# Shaping a minibinder against a fungal BTB domain protein

Our target was a BTB domain-containing protein from the fungus Rhizophagus irregularis, or possibly one domain of it. The site was a largely helical surface, with aromatic and aliphatic side chains set among charged ones.

The target sequence: MIIFNKPNISPTVFEMILKYIYTGELNLINKPGEDILGLLVASDELLLEELFNYSQNCLSYLIKEKQSWFQQNFVHVLNTISKLANCEKLQEYCIESICMDLQSLITLKGFSKLDKDILYYLLERDDLQVEETVIWDYLIKWGIEQADLDNNRANWDHEEYEALKKTLI

The starting minibinder, 75 residues long: LREFIELLLDLEFRVERLKKKGKPVANELRELLTEVAEFVKKRSKDKNDGFEERRGDRIIIAQIKELKELIEEAA

Modelled complex:
Amino acid sequence: MIIFNKPNISPTVFEMILKYIYTGELNLINKPGEDILGLLVASDELLLEELFNYSQNCLSYLIKEKQSWFQQNFVHVLNTISKLANCEKLQEYCIESICMDLQSLITLKGFSKLDKDILYYLLERDDLQVEETVIWDYLIKWGIEQADLDNNRANWDHEEYEALKKTLI
Amino acid sequence: LREFIELLLDLEFRVERLKKKGKPVANELRELLTEVAEFVKKRSKDKNDGFEERRGDRIIIAQIKELKELIEEAA
């Protein structure tokens, strides 16, 4: 017996998949970005190649046209798509978009939830228009928030430095 | 960059202790920071044929410069 194990498929996304399967049509123009992202993940899990490619194109368009949504959701988007095969163009497009505006994006809530490997990839890019000392500060900010440390490093003893080291390596 | 995180944070800890304790260890820390910077620069030149430095190496060198400035403020 094949067990249908789709813990990442919401009822809304499942309905969109069923509509596509039975009608051959799906319009994503007015769907929330969260639903398009969920559809991208679900179509990858279900090996629905045409739907996967369509979802990628729609998400790319959404990121371009609704930058405020992307600014509020870029961490979730990047963490999600970095785990997917066959969406390297979308992944790089997202990274390039963030590099152009990183200074404003790093102040947003949730930056510390960015995956560590993605963080290092982003901060070490040559096209990042930020001074190196500021990039170091971004890395430390991520680490402090990740490890829930006191922001004032002058108050730290050995324990806090060890926690930050463990978090960043 | 990752390979130097532990070292840079250990050095920052030592610099912060210098400021809190007022101990005259500034010369040893200054020399160590200089040696690390030279190692990173030499590795970067060997790997990039001397024409361009990786962003990660520039971040390390910039942080070493910051730590040296903190030592001078504490001394």
């Amino acid at each position: 017996m094949i067990i249908f194990n789709k813990p990442n498929i919401s009822p809304t996304v499942f309905e969109m998949i069923l509509k596509y399967i039975y009608t051959g049509e799906l319009n994503l123009i007015n769907k929330p970005g969260e639903d398009i992202l969920g559809l991208l993940v679900a179509s990858d899990e279900l090996l629905l190649e045409e739907l996967f490619n369509y979802s990628q194109n729609c998400l790319s368009y959404l990121i371009k046209e609704k930058q405020s949504w992307f600014q509020q959701n870029f961490v979730h988007v990047l963490n999600t798509i970095s785990k997917l095969a066959n969406c390297e163009k979308l992944q790089e497009y997202c990274i390039e978009s963030i590099c152009m505006d990183l200074q404003s994006l790093i102040t947003l809530k949730g930056f510390s939830k960015l995956d560590k490997d993605i963080l290092y990839y982003l901060l070490e890019r040559d096209d990042l228009q930020v001074e190196e000392t500021v990039i170091w500060d971004y890395l430390i900010k991520w680490g402090i928030e990740q490890a829930d440390l006191d922001n004032n490093r002058a108050n730290w003893d050995h324990e806090e430095y060890e926690a930050l080291k463990k978090t960043l390596i | 960059l990752r390979e130097f995180i532990e070292l840079l944070l250990d050095l920052e800890f030592r610099v912060e202790r210098l400021k809190k304790k007022g101990k005259p260890v500034a010369n040893e820390l200054r020399e160590l920071l200089t040696e690390v910077a030279e190692f990173v620069k030499k590795r970067s030149k060997d790997k990039n044929d001397g024409f361009e430095e990786r962003r990660g190496d520039r971040i390390i060198i910039a942080q070493i410069k910051e730590l040296k400035e903190l030592i001078e403020e504490a001394a």

At the outset, the binder's first helix lay across target Y120, W136, Y161 and K165, while its third helix met target E132, I135 and, again, W136. Every structure and every effect on binding described here was computed rather than measured.

## 1. L1M/F13Y/L32E

The first candidate, L1M/F13Y/L32E, outperformed the starting design in silico. Like the leucine before it, binder M1 rested against target Y120 and E124, with a backbone hydrogen bond to E124. Binder Y13 kept an aromatic ring against target D157, H158 and Y161, and position 32 stayed off the interface. Elsewhere, hydrogen bonds to target Y161 and W136 disappeared, so the contacts did not explain the gain. This became the working design.

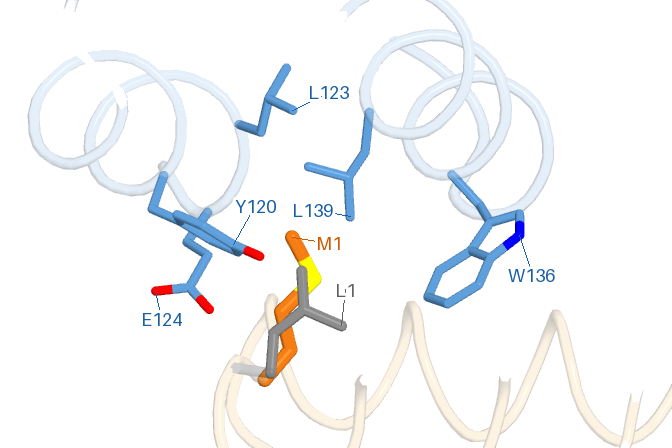
L1M, with the old side chain in gray, the new one in orange, and target residues including Y120, L123 and E124 in blue. Dashes in these pictures mark polar contacts in a single prediction; the text counts only contacts that most of the models share.

## 2. I5V/E6S/I59V

With I5V/E6S/I59V, the modelled interaction got stronger. Binder V5 retained target W136 and L168 and added Y120, while V59 kept the isoleucine's partners. S6 only grazed target K165 and I169, where the glutamate had rested, and binder L9 now reached target W136. Smaller side chains may have let the helices settle closer, though no single mutation could take the credit. All three were carried forward.

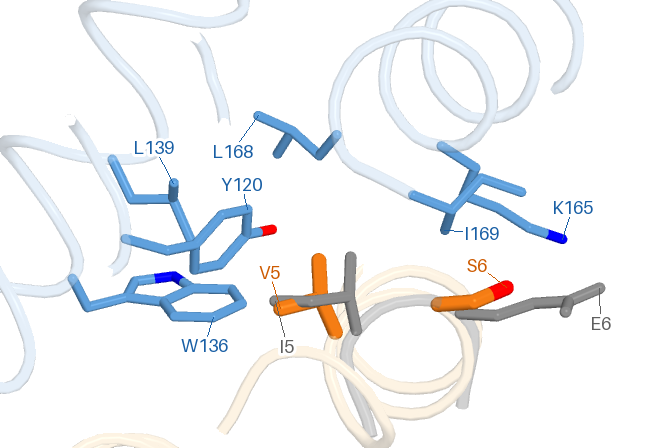
I5V and E6S, shown with target Y120, W136, K165, L168 and I169.

## 3. L29I

L29I left the ranking about where it was. This position in the binder's second helix had no lasting contact with the target as either leucine or isoleucine. The working design kept its leucine.

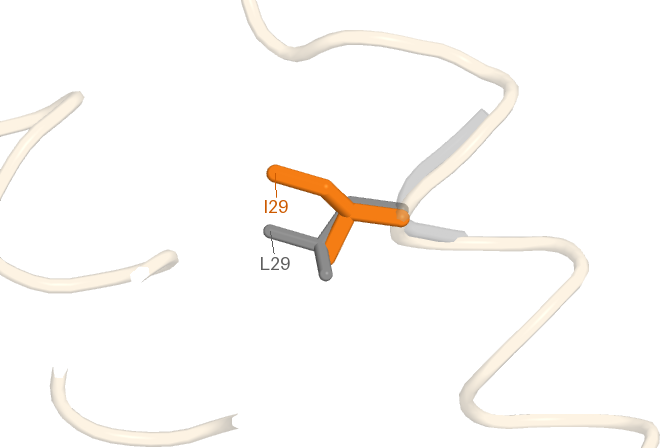
L29I, with no target residue near enough to draw.

## 4. L9W/R58P/V59S

Next came L9W/R58P/V59S, which ranked far lower. The binder could not be placed reliably, so only the old contacts offered clues. Binder L9 had nestled against target W136, L164 and K165, R58 had formed a salt bridge with target E132, and V59 had covered target I135 and W136. Each mutation was a plausible culprit: tryptophan adds bulk, proline disrupts helices, and serine gives up hydrophobic surface.

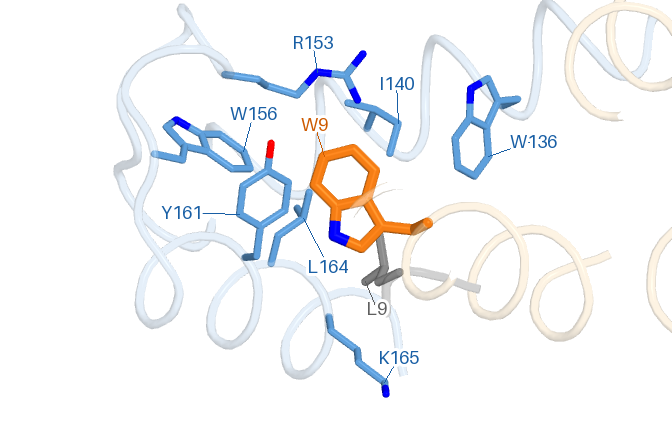
L9W, shown with target W136, Y161, L164 and K165.

## 5. L9Y/E12W/Y13N

L9Y/E12W/Y13N underperformed badly in silico, and it too yielded no dependable binding arrangement. In the working design, binder E12 hydrogen-bonded to target W136 and paired with target R153, while binder Y13 lay against target H158 and Y161. Large rings at binder positions 9 and 12 may have crowded the surface, just as the acid at 12 and the ring at 13 were removed.

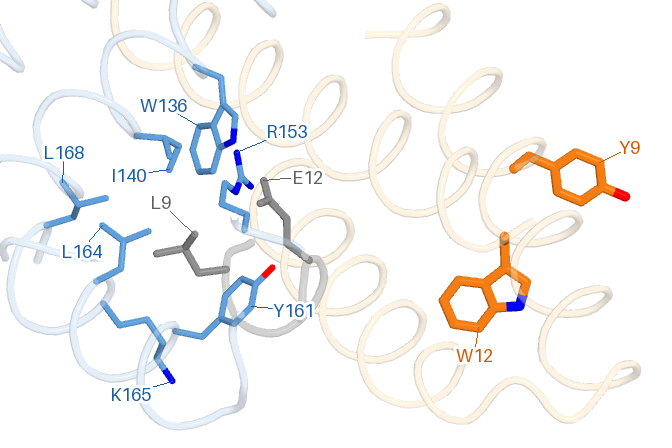
L9Y and E12W, overlaid on the earlier design's pose, with target W136, R153, Y161 and L164.

## 6. Q63R

The single mutation Q63R ranked higher. On the binder's third helix, the arginine leaned on target W136, as the glutamine had, and it also brought a positive charge near target R153. A guanidinium group can interact favorably with a tryptophan ring, which perhaps outweighed that repulsion. R63 joined the working design.

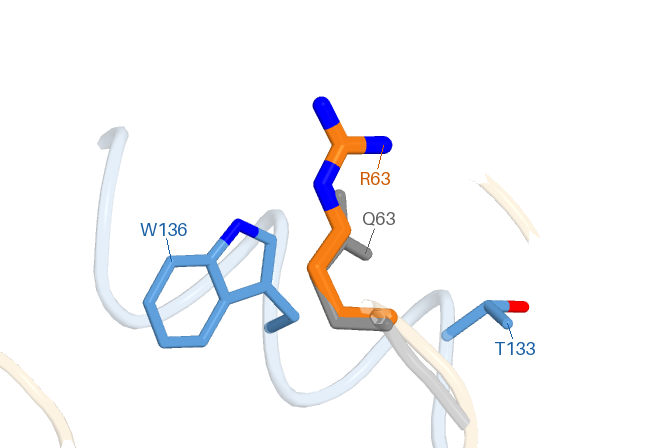
Q63R, shown with target T133 and W136.

## 7. K20R/E35D/K41E

K20R/E35D/K41E made the modelled interaction much weaker. None of these binder positions consistently touched the target, before or after. Elsewhere, however, binder L9 lost its contact with target W136, and binder E12 gave up its hydrogen bond to that tryptophan while gaining contact with target Y161. The effect may have been indirect, since aspartate favors helices less than glutamate does and K41E reversed a charge on the second helix.

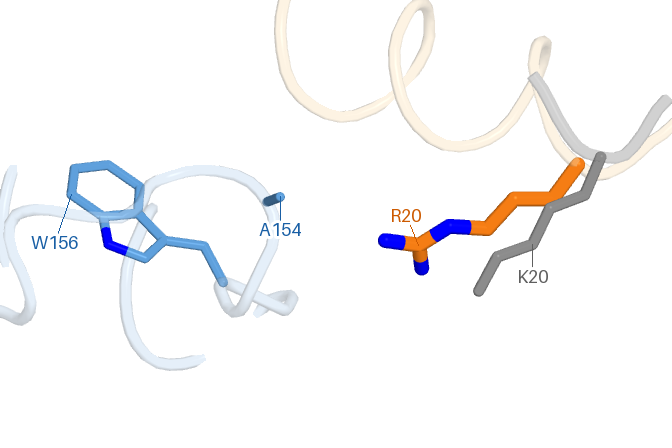
K20R, shown with target A154 and W156.

## 8. L8I

L8I ranked lower than the working design. Both side chains touched target W136, but with isoleucine present, the neighboring binder L9 no longer did. Isoleucine branches closer to the backbone, so it may have fitted less well beside the ring despite being the same size.

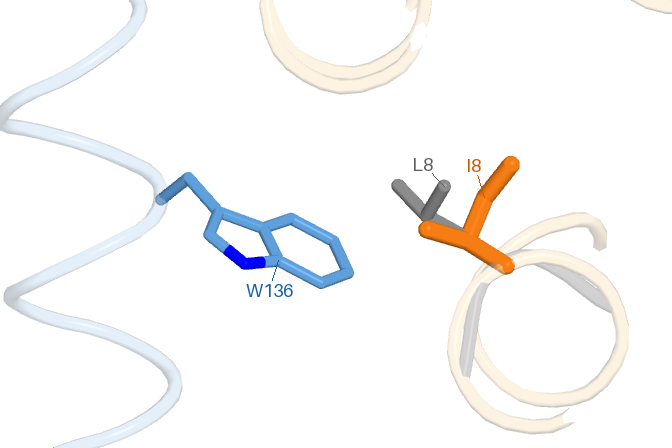
L8I, shown with target W136.

## 9. E66Q

E66Q underperformed in silico. Glutamate and glutamine both met target T133 from the binder's third helix, so the contacts offered no explanation. Because their shapes are so similar, the lost negative charge was the likeliest cause.

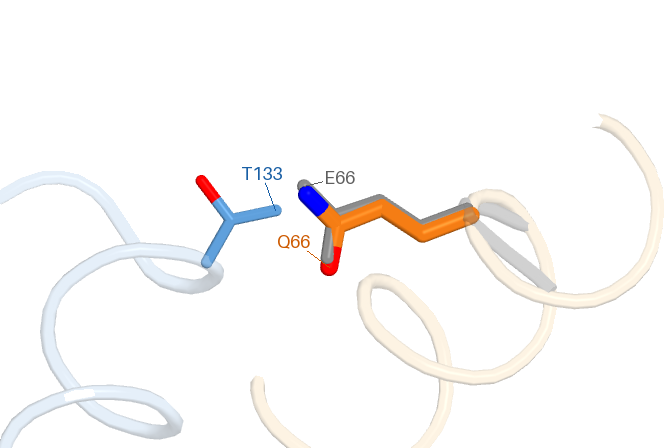
E66Q, shown with target T133.

## 10. R2Y/Y13H/A62I

The candidate R2Y/Y13H/A62I ranked far lower. Binder R2 had formed a salt bridge with target D117; tyrosine lost it, kept target Y120 and hydrogen-bonded to the backbone of target I169. Binder H13 no longer reached target D157, and I62 pressed on target E132 and T133, which alanine had only brushed. Target W136 also lost its contact with binder L9 and its hydrogen bond to binder E12. The new contacts apparently did not make up for these losses.

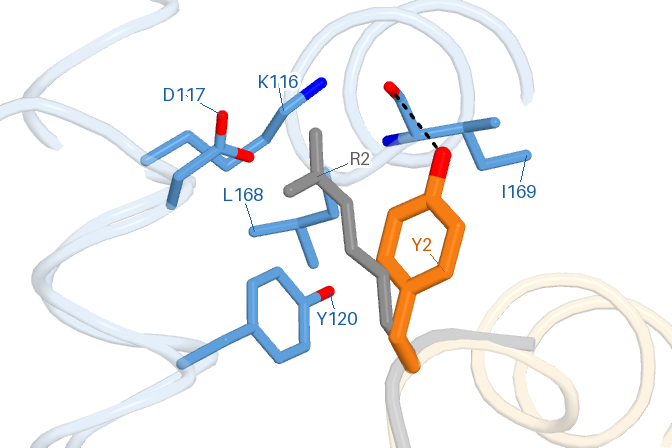
R2Y, shown with target K116, D117, Y120 and I169.

## 11. K20R/G50S/A74L

With K20R/G50S/A74L, the modelled interaction got weaker. All three binder positions stayed clear of the target, although binder L9 slipped off target W136 and binder R55 gained packing against target E132. Replacing the loop glycine might have altered how the third helix was presented, but the contacts did not identify a cause.

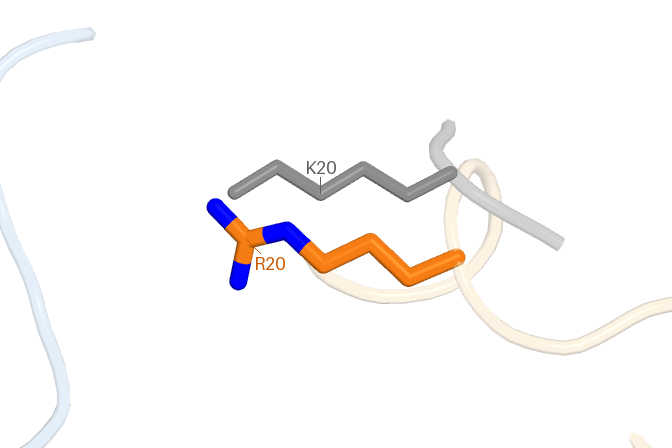
K20R, with no target residue within drawing distance.

## 12. K20R

On its own, K20R ranked about level with the working design. The lysine had no regular partner, whereas the arginine hydrogen-bonded to the backbone of target A154 and W156. New hydrogen bonds thus brought no predicted benefit, and K20 stayed. The result also suggested that K20R alone was not responsible for the declines in candidates 7 and 11.

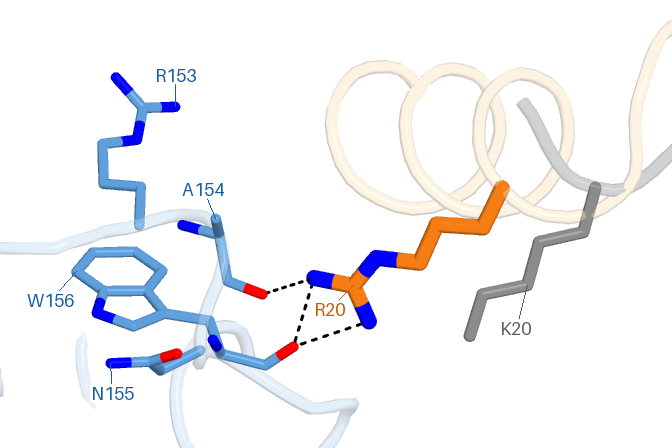
K20R, shown with target R153, A154, N155 and W156.

## 13. E16R/R55T/R58I

E16R/R55T/R58I underperformed in silico. Binder R55 had hydrogen-bonded to the backbone of target R125, L128 and V130, and both it and R58 had formed salt bridges with target E132. Threonine and isoleucine kept some packing but none of those polar links. Binder R16 gained a hydrogen bond to target Y161, though it sat near the like charge of target R153. Losing the arginines around an acidic residue was a reasonable, if unisolated, explanation.

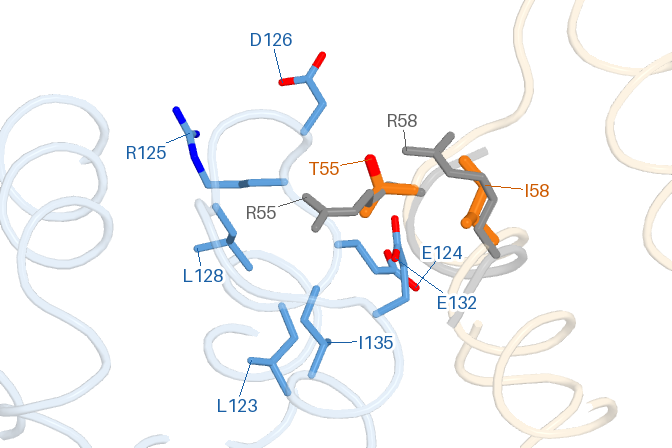
R55T and R58I, shown with target E124, R125, D126, L128 and E132.

## 14. E38Q/E66Q/E69A

Removing three acids with E38Q/E66Q/E69A gave a candidate that ranked lower. Binder Q66 still touched target T133, and positions 38 and 69 lay outside the interface. Since E66Q had ranked lower alone, it may have accounted for this result too.

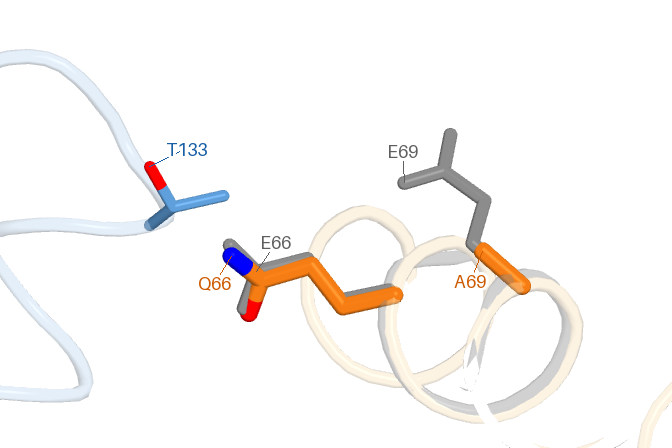
E66Q and E69A, shown with target T133.

## 15. L7T/L8I/E69A

The modelled interaction weakened with L7T/L8I/E69A. Of these binder positions, only 8 touched the target, still at W136. Binder L9 lost its contact with that tryptophan, just as with L8I alone, so L8I probably contributed, although the other mutations were not cleared.

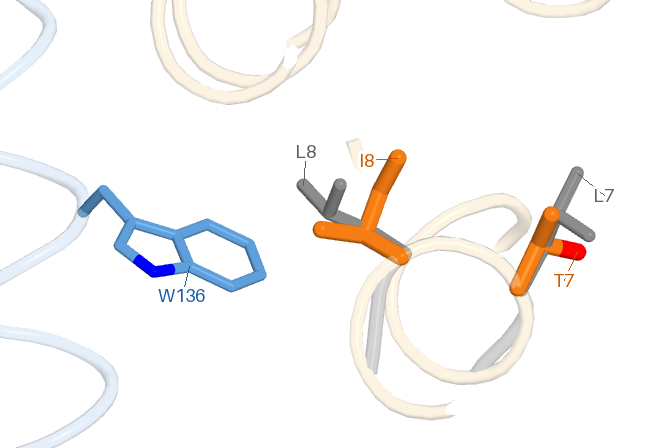
L8I and L7T, shown with target W136.

## 16. R2F/R55Q/R63Y

R2F/R55Q/R63Y underperformed by a wide margin in silico. Binder F2 kept target Y120 but lost the salt bridge to target D117. Q55 stayed against the target loop, with a backbone hydrogen bond to D126, yet lacked the arginine's hydrogen-bond network and its pairing with target E132. Binder Y63 still touched target W136 and hydrogen-bonded to target R153. Giving up positive charge beside the target's acids plausibly cost more than the new bonds returned.

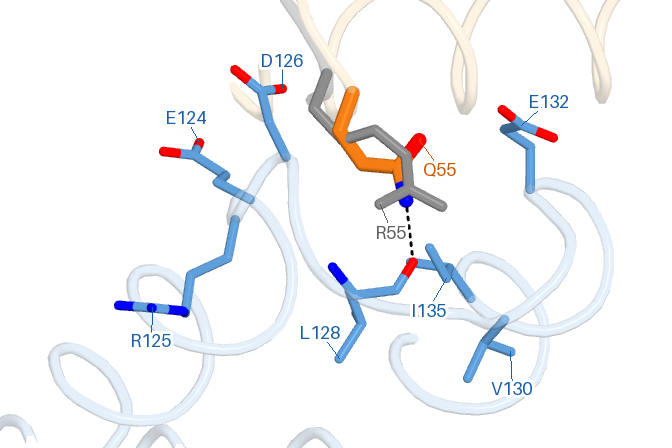
R55Q, shown with target R125, D126, L128, V130 and E132.

## 17. L7T

L7T by itself ranked lower. Neither residue made a persistent target contact, so the interface gave no direct reason. Threonine is more polar and less suited to helices than leucine, and it may have unsettled the binder's first helix.

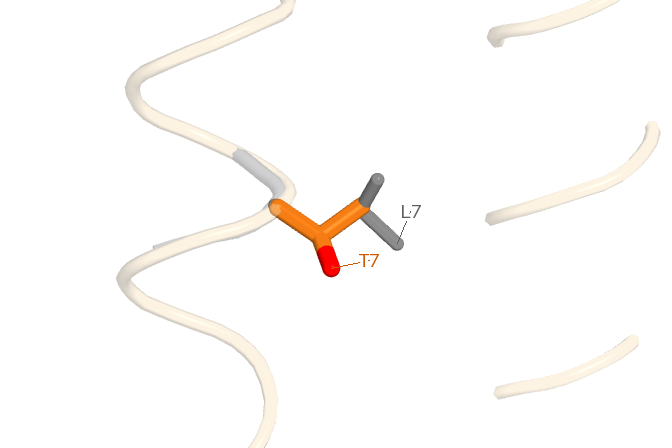
L7T, with no target residue close enough to show.

## 18. L29I

L29I came up again, now in a design carrying R63, and the ranking was essentially unchanged. Position 29 remained away from the target, and the mutation was not kept. Binder L9 lost its contact with target W136 here as well, a warning against blaming the earlier declines on that loss alone.

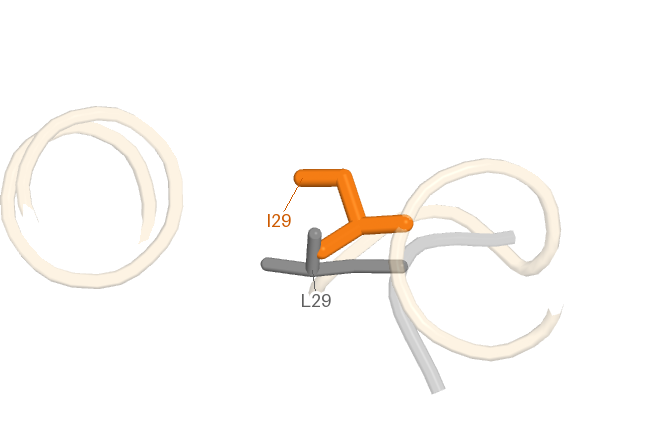
L29I, with no target residue in range to draw.

## The resulting design

The best design overall was candidate 6, which carried L1M/I5V/E6S/F13Y/L32E/I59V/Q63R. It ranked far higher than the starting design, and its interface was predicted with confidence.

Its sequence: MREFVSLLLDLEYRVERLKKKGKPVANELREELTEVAEFVKKRSKDKNDGFEERRGDRVIIARIKELKELIEEAA

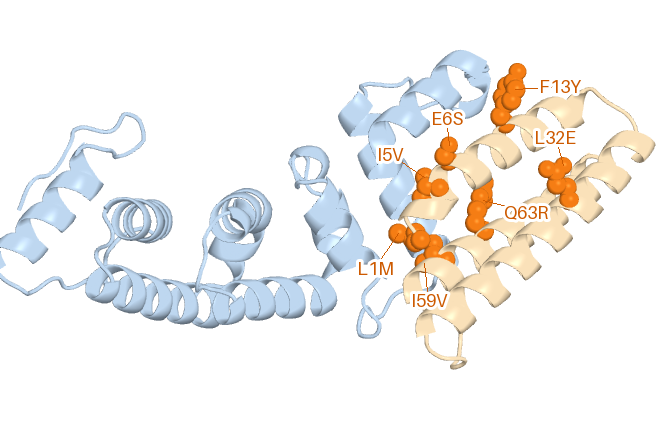
The whole final complex, with the target in pale blue, the binder in pale orange, and side chains that differ from the start as orange spheres.

## What this target wanted from a binder

The predictions favored a compact hydrophobic center around target W136, supplied by binder V5, L8, L9, V59 and I60. Leucine was preferred to isoleucine at position 8, and arginine to glutamine at 63. On the flanks, binder M1 rested on target Y120, L123 and E124, and the ring of binder Y13 covered target H158 and Y161.

Around that center, the predictions favored complementary charges: binder R2 with target D117, binder D10 with target K165, binder E12 with target R153, and binder R55 and R58 with target E132. R55 also reached the backbone of the target loop. These preferences were inferred from contacts and combined mutations, and D10 was never varied. The preference for glutamate over glutamine at binder position 66, beside target T133, was tested alone.

The lower-ranked candidates argued against combinations that put bulky rings at binder positions 9 and 12, introduced proline into the third helix, or removed the arginines at 2, 55 and 58. They also argued for care away from the contact surface, where even trading binder L7 for threonine weakened the modelled interaction.